Client: What is the target, and how does the starting design sit on it?

The target is a YbaK/aminoacyl-tRNA synthetase-associated domain-containing protein from Anaerobiospirillum, possibly just one domain: MFVKDTLLPLLNEQHISYTLYAHEALGHGDIDIELPDMKGTILKNLVLTNKTHELYMFTLPLEYRADLKGLAQALDVPRFSFATVSDLAFMGIPPGHVSPLCLFNDLGLKVHYVQPVELDNFSLVNCHPLDNHFSIDIQRTDLESLVQETGHTITKVSGAIKA

The starting design is a 92-residue minibinder: SDQEKIVDVDGVEIKIEIDRDDDGIYNVEVYFPNGYYDVYQFRAKNLDEFRAHMERVLKTREYFKDVVVDVEEDEDDDDDIRIRLRRRRRRR

Predicted complex (target, then binder):
């Protein structure tokens, strides 16, 4: 199972450029923790399930609103709900600290990885490197290549962002 | 129905995104100024159940331990919920 200290060397071996920021854990001091002045667009990663118990990760800019009905329609699947803590346990990551890099720990390829087409407009993005005391700025295309390295395909969808 | 609410407690602005399905299941995203966010799911048949669940999930965070959630239906749109957060004072 990957952790920050095994994941970051992998990025270094691949000559992937990123900026690492250390900060206090976001889950202890709650909402009053001051973050560094990070440059990348902060991503949110919604983990979704449906009545058929499929898992999806939908990665989008933090400031955008997901249209979950539009997303389900675009994928032609039953409507979504947020995944439970037990649904996420196999990746070893607490809820709310999820990033696309968690897919390195989805060895069974249980998670369908999805992005809105709008994410293509962002070149530098920000996510956690498997540890909520850290964030990285990384090129979006490098992040996408890392996801594909795990064996996951990236499904790009239209109509999953609210105006 | 889909709603976005900006609420305040002690000068800290919280964004709450609410999605309700036909079965009365709510998917809720709560965003904090530091870029952190939580997601929750619960069923509620009415506003009082929604209020109670909303309080329960927020109180999983230490910052919200003393917070009371007030909700009411918008007079012009039965699907629109007005949410207010306030801090309850207790001295023990």
């Amino acid at each position: 199972m990957f952790v920050k200290d095994t994941l970051l060397p992998l990025l270094n071996e691949q000559h992937i450029s990123y900026t690492l920021y250390a900060h206090e854990a976001l889950g202890h001091g709650d909402i009053d923790i001051e973050l560094p002045d990070m440059k990348g667009t902060i991503l949110k990663n919604l983990v979704l399930t449906n009545k058929t118990h499929e898992l999806y990760m939908f990665t989008l800019p933090l400031e955008y609103r997901a249209d979950l009905k539009g997303l389900a329609q675009a994928l032609d699947v039953p409507r979504f709900s947020f995944a439970t803590v037990s649904d996420l346990a196999f990746m070893g990551i607490p809820p709310g600290h999820v990033s696309p890099l968690c897919l390195f720990n989805d060895l069974g390829l249980k998670v369908h990885y999805v992005q809105p087409v709008e994410l293509d407009n962002f070149s530098l993005v920000n996510c956690h490197p498997l540890d909520n005391h850290f964030s990285i700025d990384i090129q979006r295309t490098d992040l996408e290549s890392l996801v594909q390295e795990t064996g996951h395909t990236i499904t790009k969808v239209s109509g999953a962002i609210k105006a | 129905s889909d709603q976005e609410k900006i609420v305040d407690v002690d000068g800290v602005e919280i964004k709450i995104e609410i999605d309700r399905d036909d079965d009365g299941i709510y998917n809720v995203e709560v965003y904090f100024p530091n870029g952190y966010y939580d997601v929750y799911q619960f069923r509620a048949k009415n506003l009082d159940e929604f209020r109670a669940h909303m309080e329960r999930v927020l109180k999983t965070r230490e910052y919200f331990k003393d917070v009371v959630v007030d909700v009411e239906e918008d007079e012009d749109d039965d699907d629109d919920i007005r949410i207010r957060l306030r801090r309850r004072r207790r001295r023990r």

Consultant: Its strands lie against the target's Lys44, Leu62, Arg65 and Phe82, its loops reach Leu26 and Ile31, and acidic side chains pair with the target's Lys44, Arg79 and Lys162. All structures and binding changes here are computed by a model, not measured.

Client: What does the first round's swap, p.Gly35Ala, do to the binder?

Consultant: It is strongly favored by the calculation and becomes the baseline. This loop glycine grazes the target's Leu62, whereas alanine grazes Leu26. The binder shifts, giving up some packing but gaining hydrogen bonds from its Asp38 to the target's His128 and from its Gln41 to the Val47 backbone. Alanine may restrict the loop to a better-fitting shape.

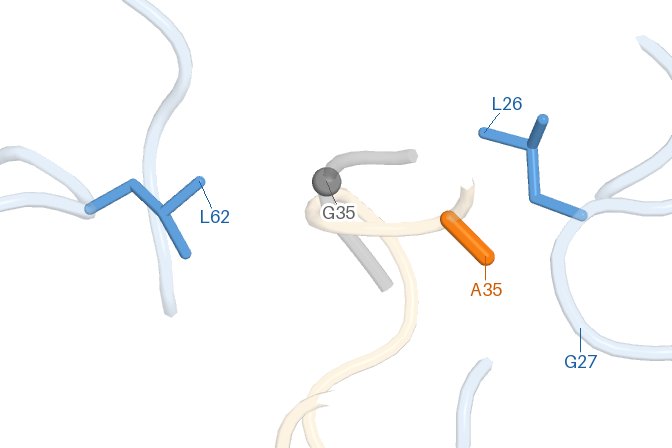
p.Gly35Ala near target Leu26, Gly27 and Leu62, with the old side chain gray, the new orange and target residues blue. These views use one predicted model apiece and draw its polar contacts as dashes; some don't hold up in repeat predictions, and the text doesn't count them.

Client: And p.Arg61Met, in another loop?

Consultant: The model sees little difference, so the baseline stays. Methionine rests against the target's Gly27 as arginine does, but cannot hydrogen-bond to its backbone. That bond appears dispensable, or is offset by new packing from the binder's Tyr36 and Tyr37.

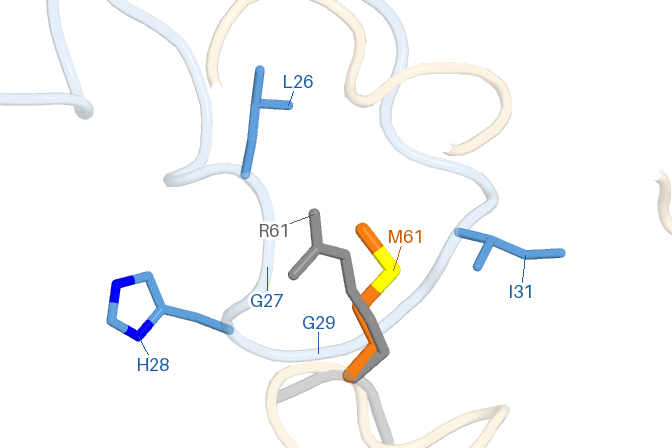
p.Arg61Met beside target Leu26, Gly27 and His28.

Client: What about p.Glu17Leu/p.Arg61Phe?

Consultant: This design is more likely to bind, by the model, and both swaps carry forward. On the second strand, leucine gives up glutamate's salt bridge to the target's Arg65 but still packs against it, plausibly along its hydrocarbon stretch. Phenylalanine lies against the target's Gly27, without arginine's hydrogen bond. Neither swap is tested alone, so the credit cannot be divided.

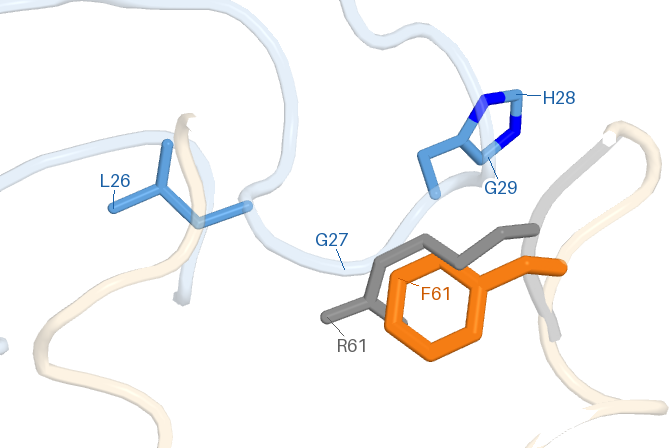
p.Arg61Phe beside target Leu26, Gly27 and His28.

Client: How does p.Tyr63Thr fare?

Consultant: Predicted binding is about level, and the baseline stands. The loop tyrosine covers the target's Ile31, while the smaller threonine only brushes Gly29. The binder's Phe64 moves against Ile31, which may compensate.

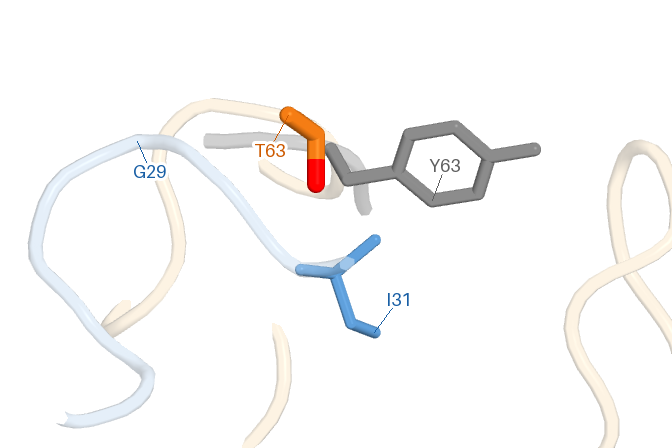
p.Tyr63Thr with target Gly29 and Ile31.

Client: And p.Phe42Met, on the fourth strand?

Consultant: The calculation disfavors it, so it is dropped. Either side chain makes only glancing contact with the target's Phe82, which explains little. The neighboring binder residue Gln41 trades packing on Val47 for a hydrogen bond to the Ala83 backbone, so the ring may help position the strand.

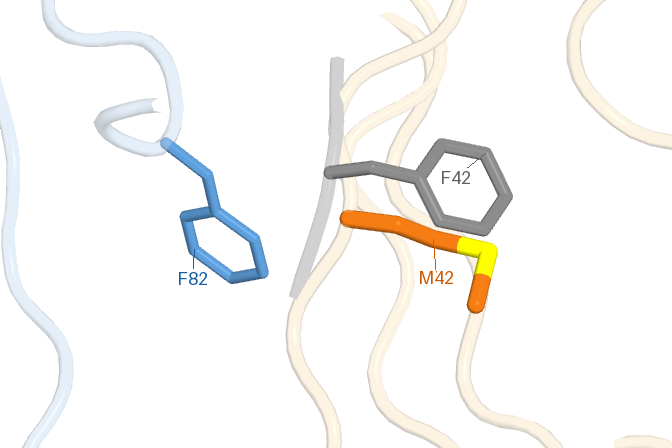
p.Phe42Met near target Phe82.

Client: What happens with p.Asn27Ile?

Consultant: It is far less likely to bind, by the model, and is discarded. This third-strand asparagine nestles against the target's Leu68, Ser81 and Phe82 and hydrogen-bonds to the Phe82 backbone. With isoleucine, the binder cannot be placed reliably, so its contacts are unknown. A branched, nonpolar side chain presumably suits this polar spot poorly.

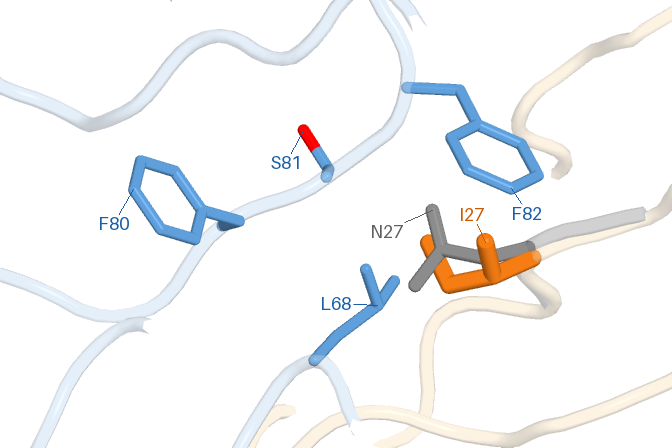
p.Asn27Ile laid onto the earlier design's pose, with target Leu68, Ser81 and Phe82.

Client: And p.Glu29Gln, on the same strand?

Consultant: That is heavily disfavored by the calculation and goes no further. Glutamine preserves the packing on the target's Leu46 and Phe82 but loses the salt bridge to Lys44. Backbone hydrogen bonds from the binder's Gln3 and Ile18 to Arg65 also disappear. Since the side chains are similar in shape, the charge is probably what counts.

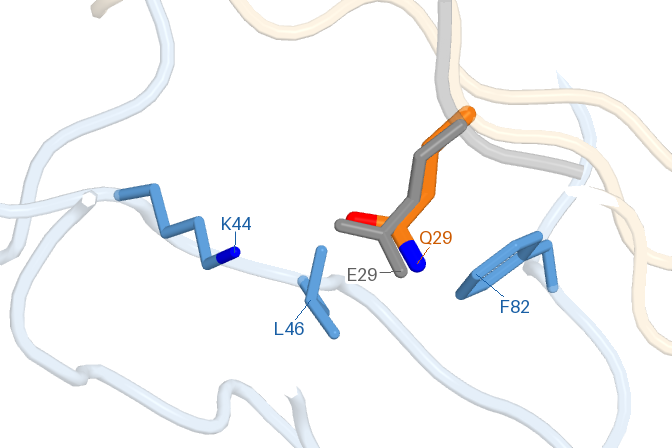
p.Glu29Gln among target Lys44, Leu46 and Phe82.

Client: What does p.Asp2Leu do on the first strand?

Consultant: By the model, binding becomes less likely, so aspartate stays. It touches the target's Arg65 and forms a salt bridge with Lys162, whereas leucine merely rests against Lys162. The same backbone bonds to Arg65 go, and a new salt bridge from the binder's Glu4 to Arg65 apparently cannot make up for the losses.

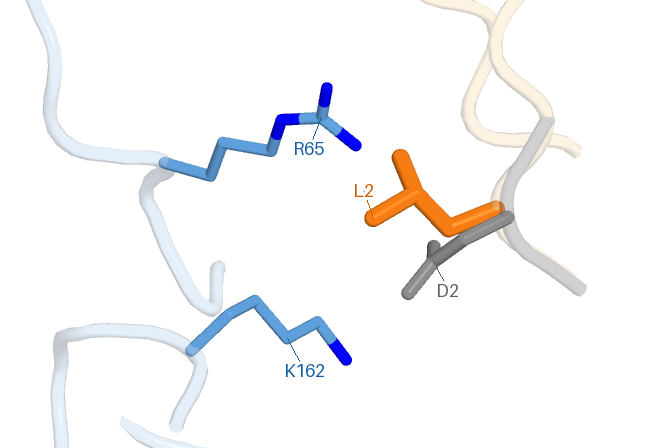
p.Asp2Leu with target Arg65 and Lys162.

Client: What comes of p.Tyr31Phe/p.Phe61Glu?

Consultant: The calculation is essentially indifferent, and the baseline is kept. On the third strand, phenylalanine retains tyrosine's packing on the target's Leu62 but lacks the hydroxyl that bonds to Lys44. Glutamate at 61 only skims the target's Leu26, Gly27 and His28. Both positions look tolerant, though opposing effects could cancel.

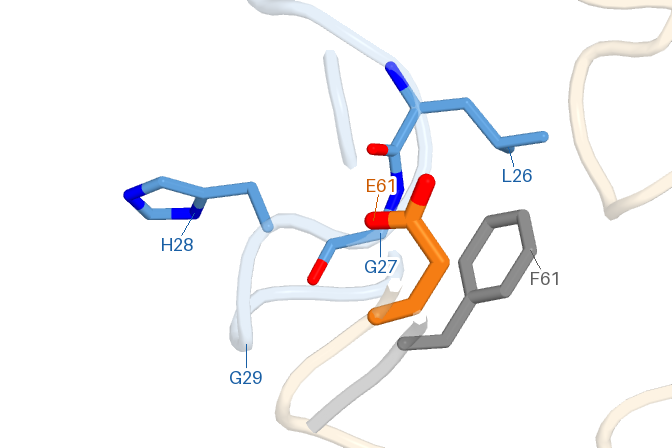
p.Phe61Glu beside target Leu26, Gly27 and His28.

Client: And p.Arg43Tyr, on the fourth strand?

Consultant: The model makes it much less likely to bind, so it is set aside. Arginine hydrogen-bonds to the target's Ser81 and lies along Phe82 and Thr84. Tyrosine keeps only the Thr84 contact, perhaps because its rigid ring cannot follow the same path.

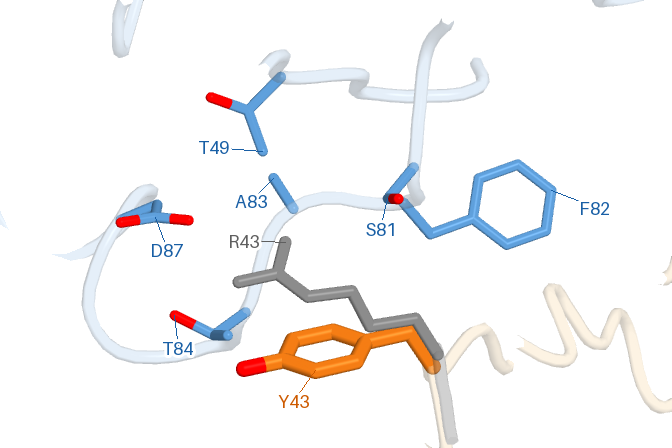
p.Arg43Tyr near target Ser81, Phe82 and Thr84.

Client: How about p.Arg43Gln?

Consultant: It is disfavored too, though less severely, and arginine remains. Glutamine touches the target's Ser81 and hydrogen-bonds to the Phe82 backbone, but loses the packing on Phe82 and Thr84. A flexible hydrogen-bond donor seems to replace arginine in part, without its reach or charge.

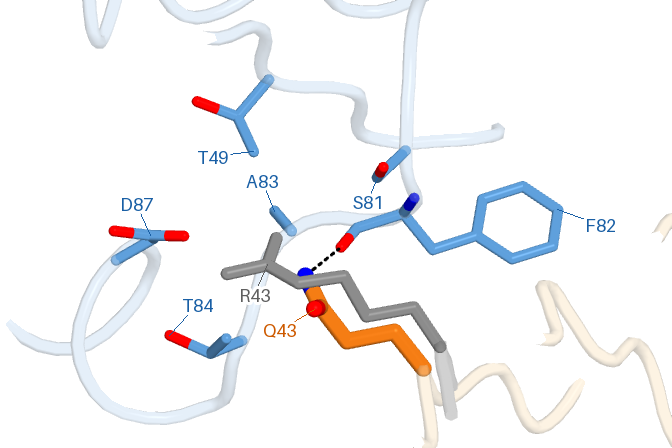
p.Arg43Gln near target Ser81, Phe82 and Thr84.

Client: What does the round with p.Tyr37Pro show?

Consultant: The design is far more likely to bind, by the model, and becomes the baseline. This loop tyrosine hydrogen-bonds to the target's His23 and touches Met38, Ile42 and His128, while proline sits against Ile42 and Leu62. The binder's Tyr36 now meets His23, its Ala35 meets Ile33, and its Asn34 pairs backbone to backbone with Ile33. Proline may hold the loop in a shape that lets these neighbors engage.

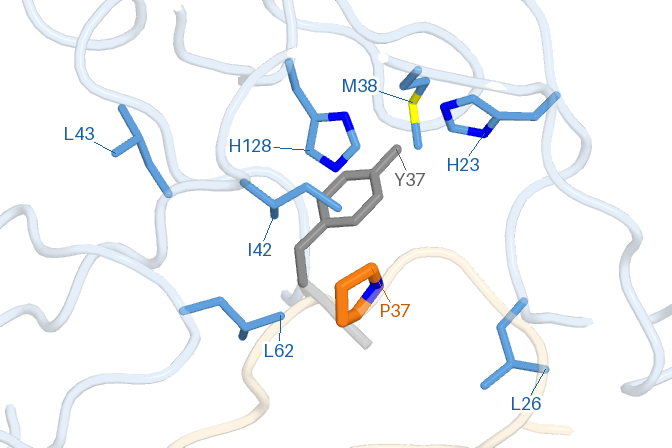
p.Tyr37Pro with target His23, Met38, Ile42, Leu62 and His128.

Client: And p.Arg43Glu on that baseline?

Consultant: The calculation disfavors it sharply, so it is not kept. Arginine here donates a hydrogen bond to the target's Phe82 backbone. Glutamate instead touches Ser81 and pairs with Arg79, and the binder's Gln41 loses its bond to the Ala83 backbone. The new salt bridge seems a poor exchange for those backbone bonds.

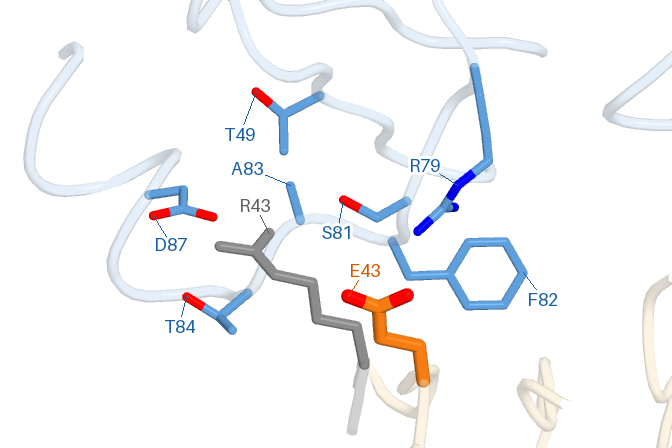
p.Arg43Glu near target Arg79, Ser81 and Phe82.

Client: What about p.Asp23Gln/p.Arg43Ile?

Consultant: Binding is much less likely, by the model, and neither swap is retained. Glutamine in the loop loses aspartate's salt bridge to the target's Arg79 and finds no lasting partner. Isoleucine packs on Phe82 and Thr84 but cannot supply arginine's hydrogen bond. Backbone bonds to the target's Arg65 also go. The result fits the other losses at 43, but either swap could contribute.

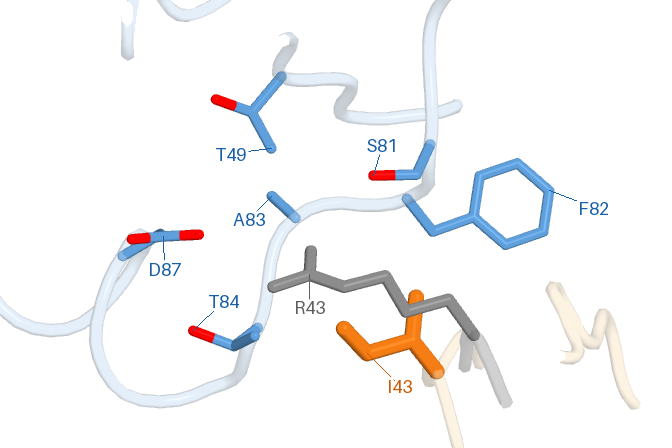
p.Arg43Ile near target Ser81, Phe82 and Thr84.

Client: And p.Val12Tyr, on the second strand?

Consultant: Predicted binding hardly moves, so valine stays. Tyrosine keeps the contact with the target's Ile31 and adds packing and a hydrogen bond to Asp32. The binder's Asp19 loses its salt bridge to Lys162, possibly canceling any gain.

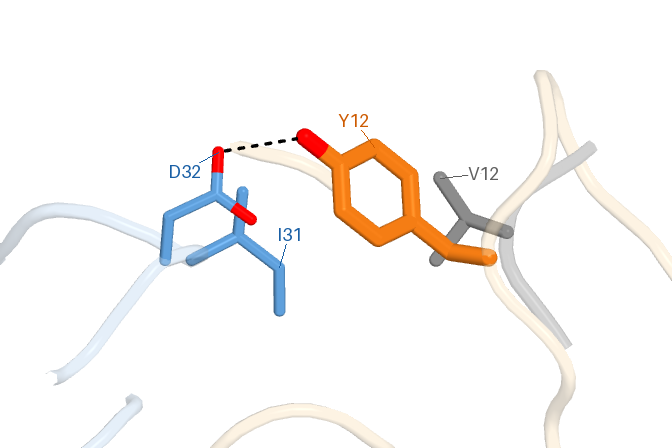
p.Val12Tyr with target Ile31 and Asp32.

Client: Which design comes out best?

Consultant: The one carrying p.Glu17Leu/p.Gly35Ala/p.Tyr37Pro/p.Arg61Phe. The calculation favors it strongly over the start and is confident of its interface.

Its sequence is: SDQEKIVDVDGVEIKILIDRDDDGIYNVEVYFPNAYPDVYQFRAKNLDEFRAHMERVLKTFEYFKDVVVDVEEDEDDDDDIRIRLRRRRRRR

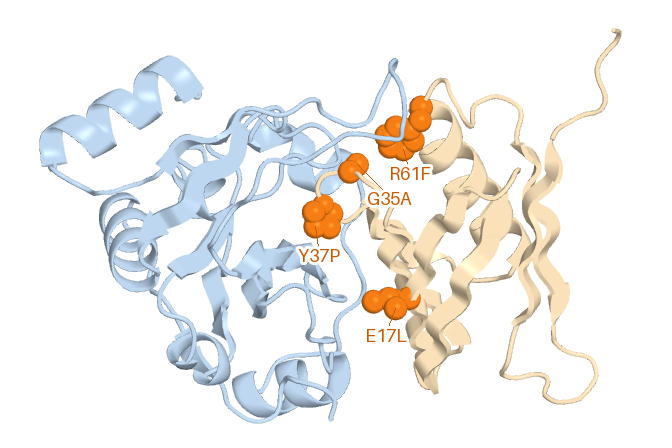
The final complex, with the target pale blue, the binder pale orange and side chains that differ from the start as orange spheres.

Client: So what does this target want from a binder?

Consultant: The predictions favor a compact, probably stiffer loop, with the binder's Ala35 against the target's Leu26 and Ile33, Pro37 against Ile42 and Leu62, and Tyr36 between them reaching His23 and His128. They favor acids at binder positions 29 and 2, facing the target's Lys44 and Lys162. Beside the target's Phe82, they favor hydrogen-bond donors, asparagine at binder position 27 and arginine at 43, with phenylalanine at 42.

Leu17 and Phe61 in the binder are supported only as a pair, and positions 12, 31, 61 and 63 appear more forgiving. The predictions argue against neutralizing the acids at 2 and 29, putting a branched hydrophobe at 27, or replacing Arg43, especially with an aromatic or acidic side chain.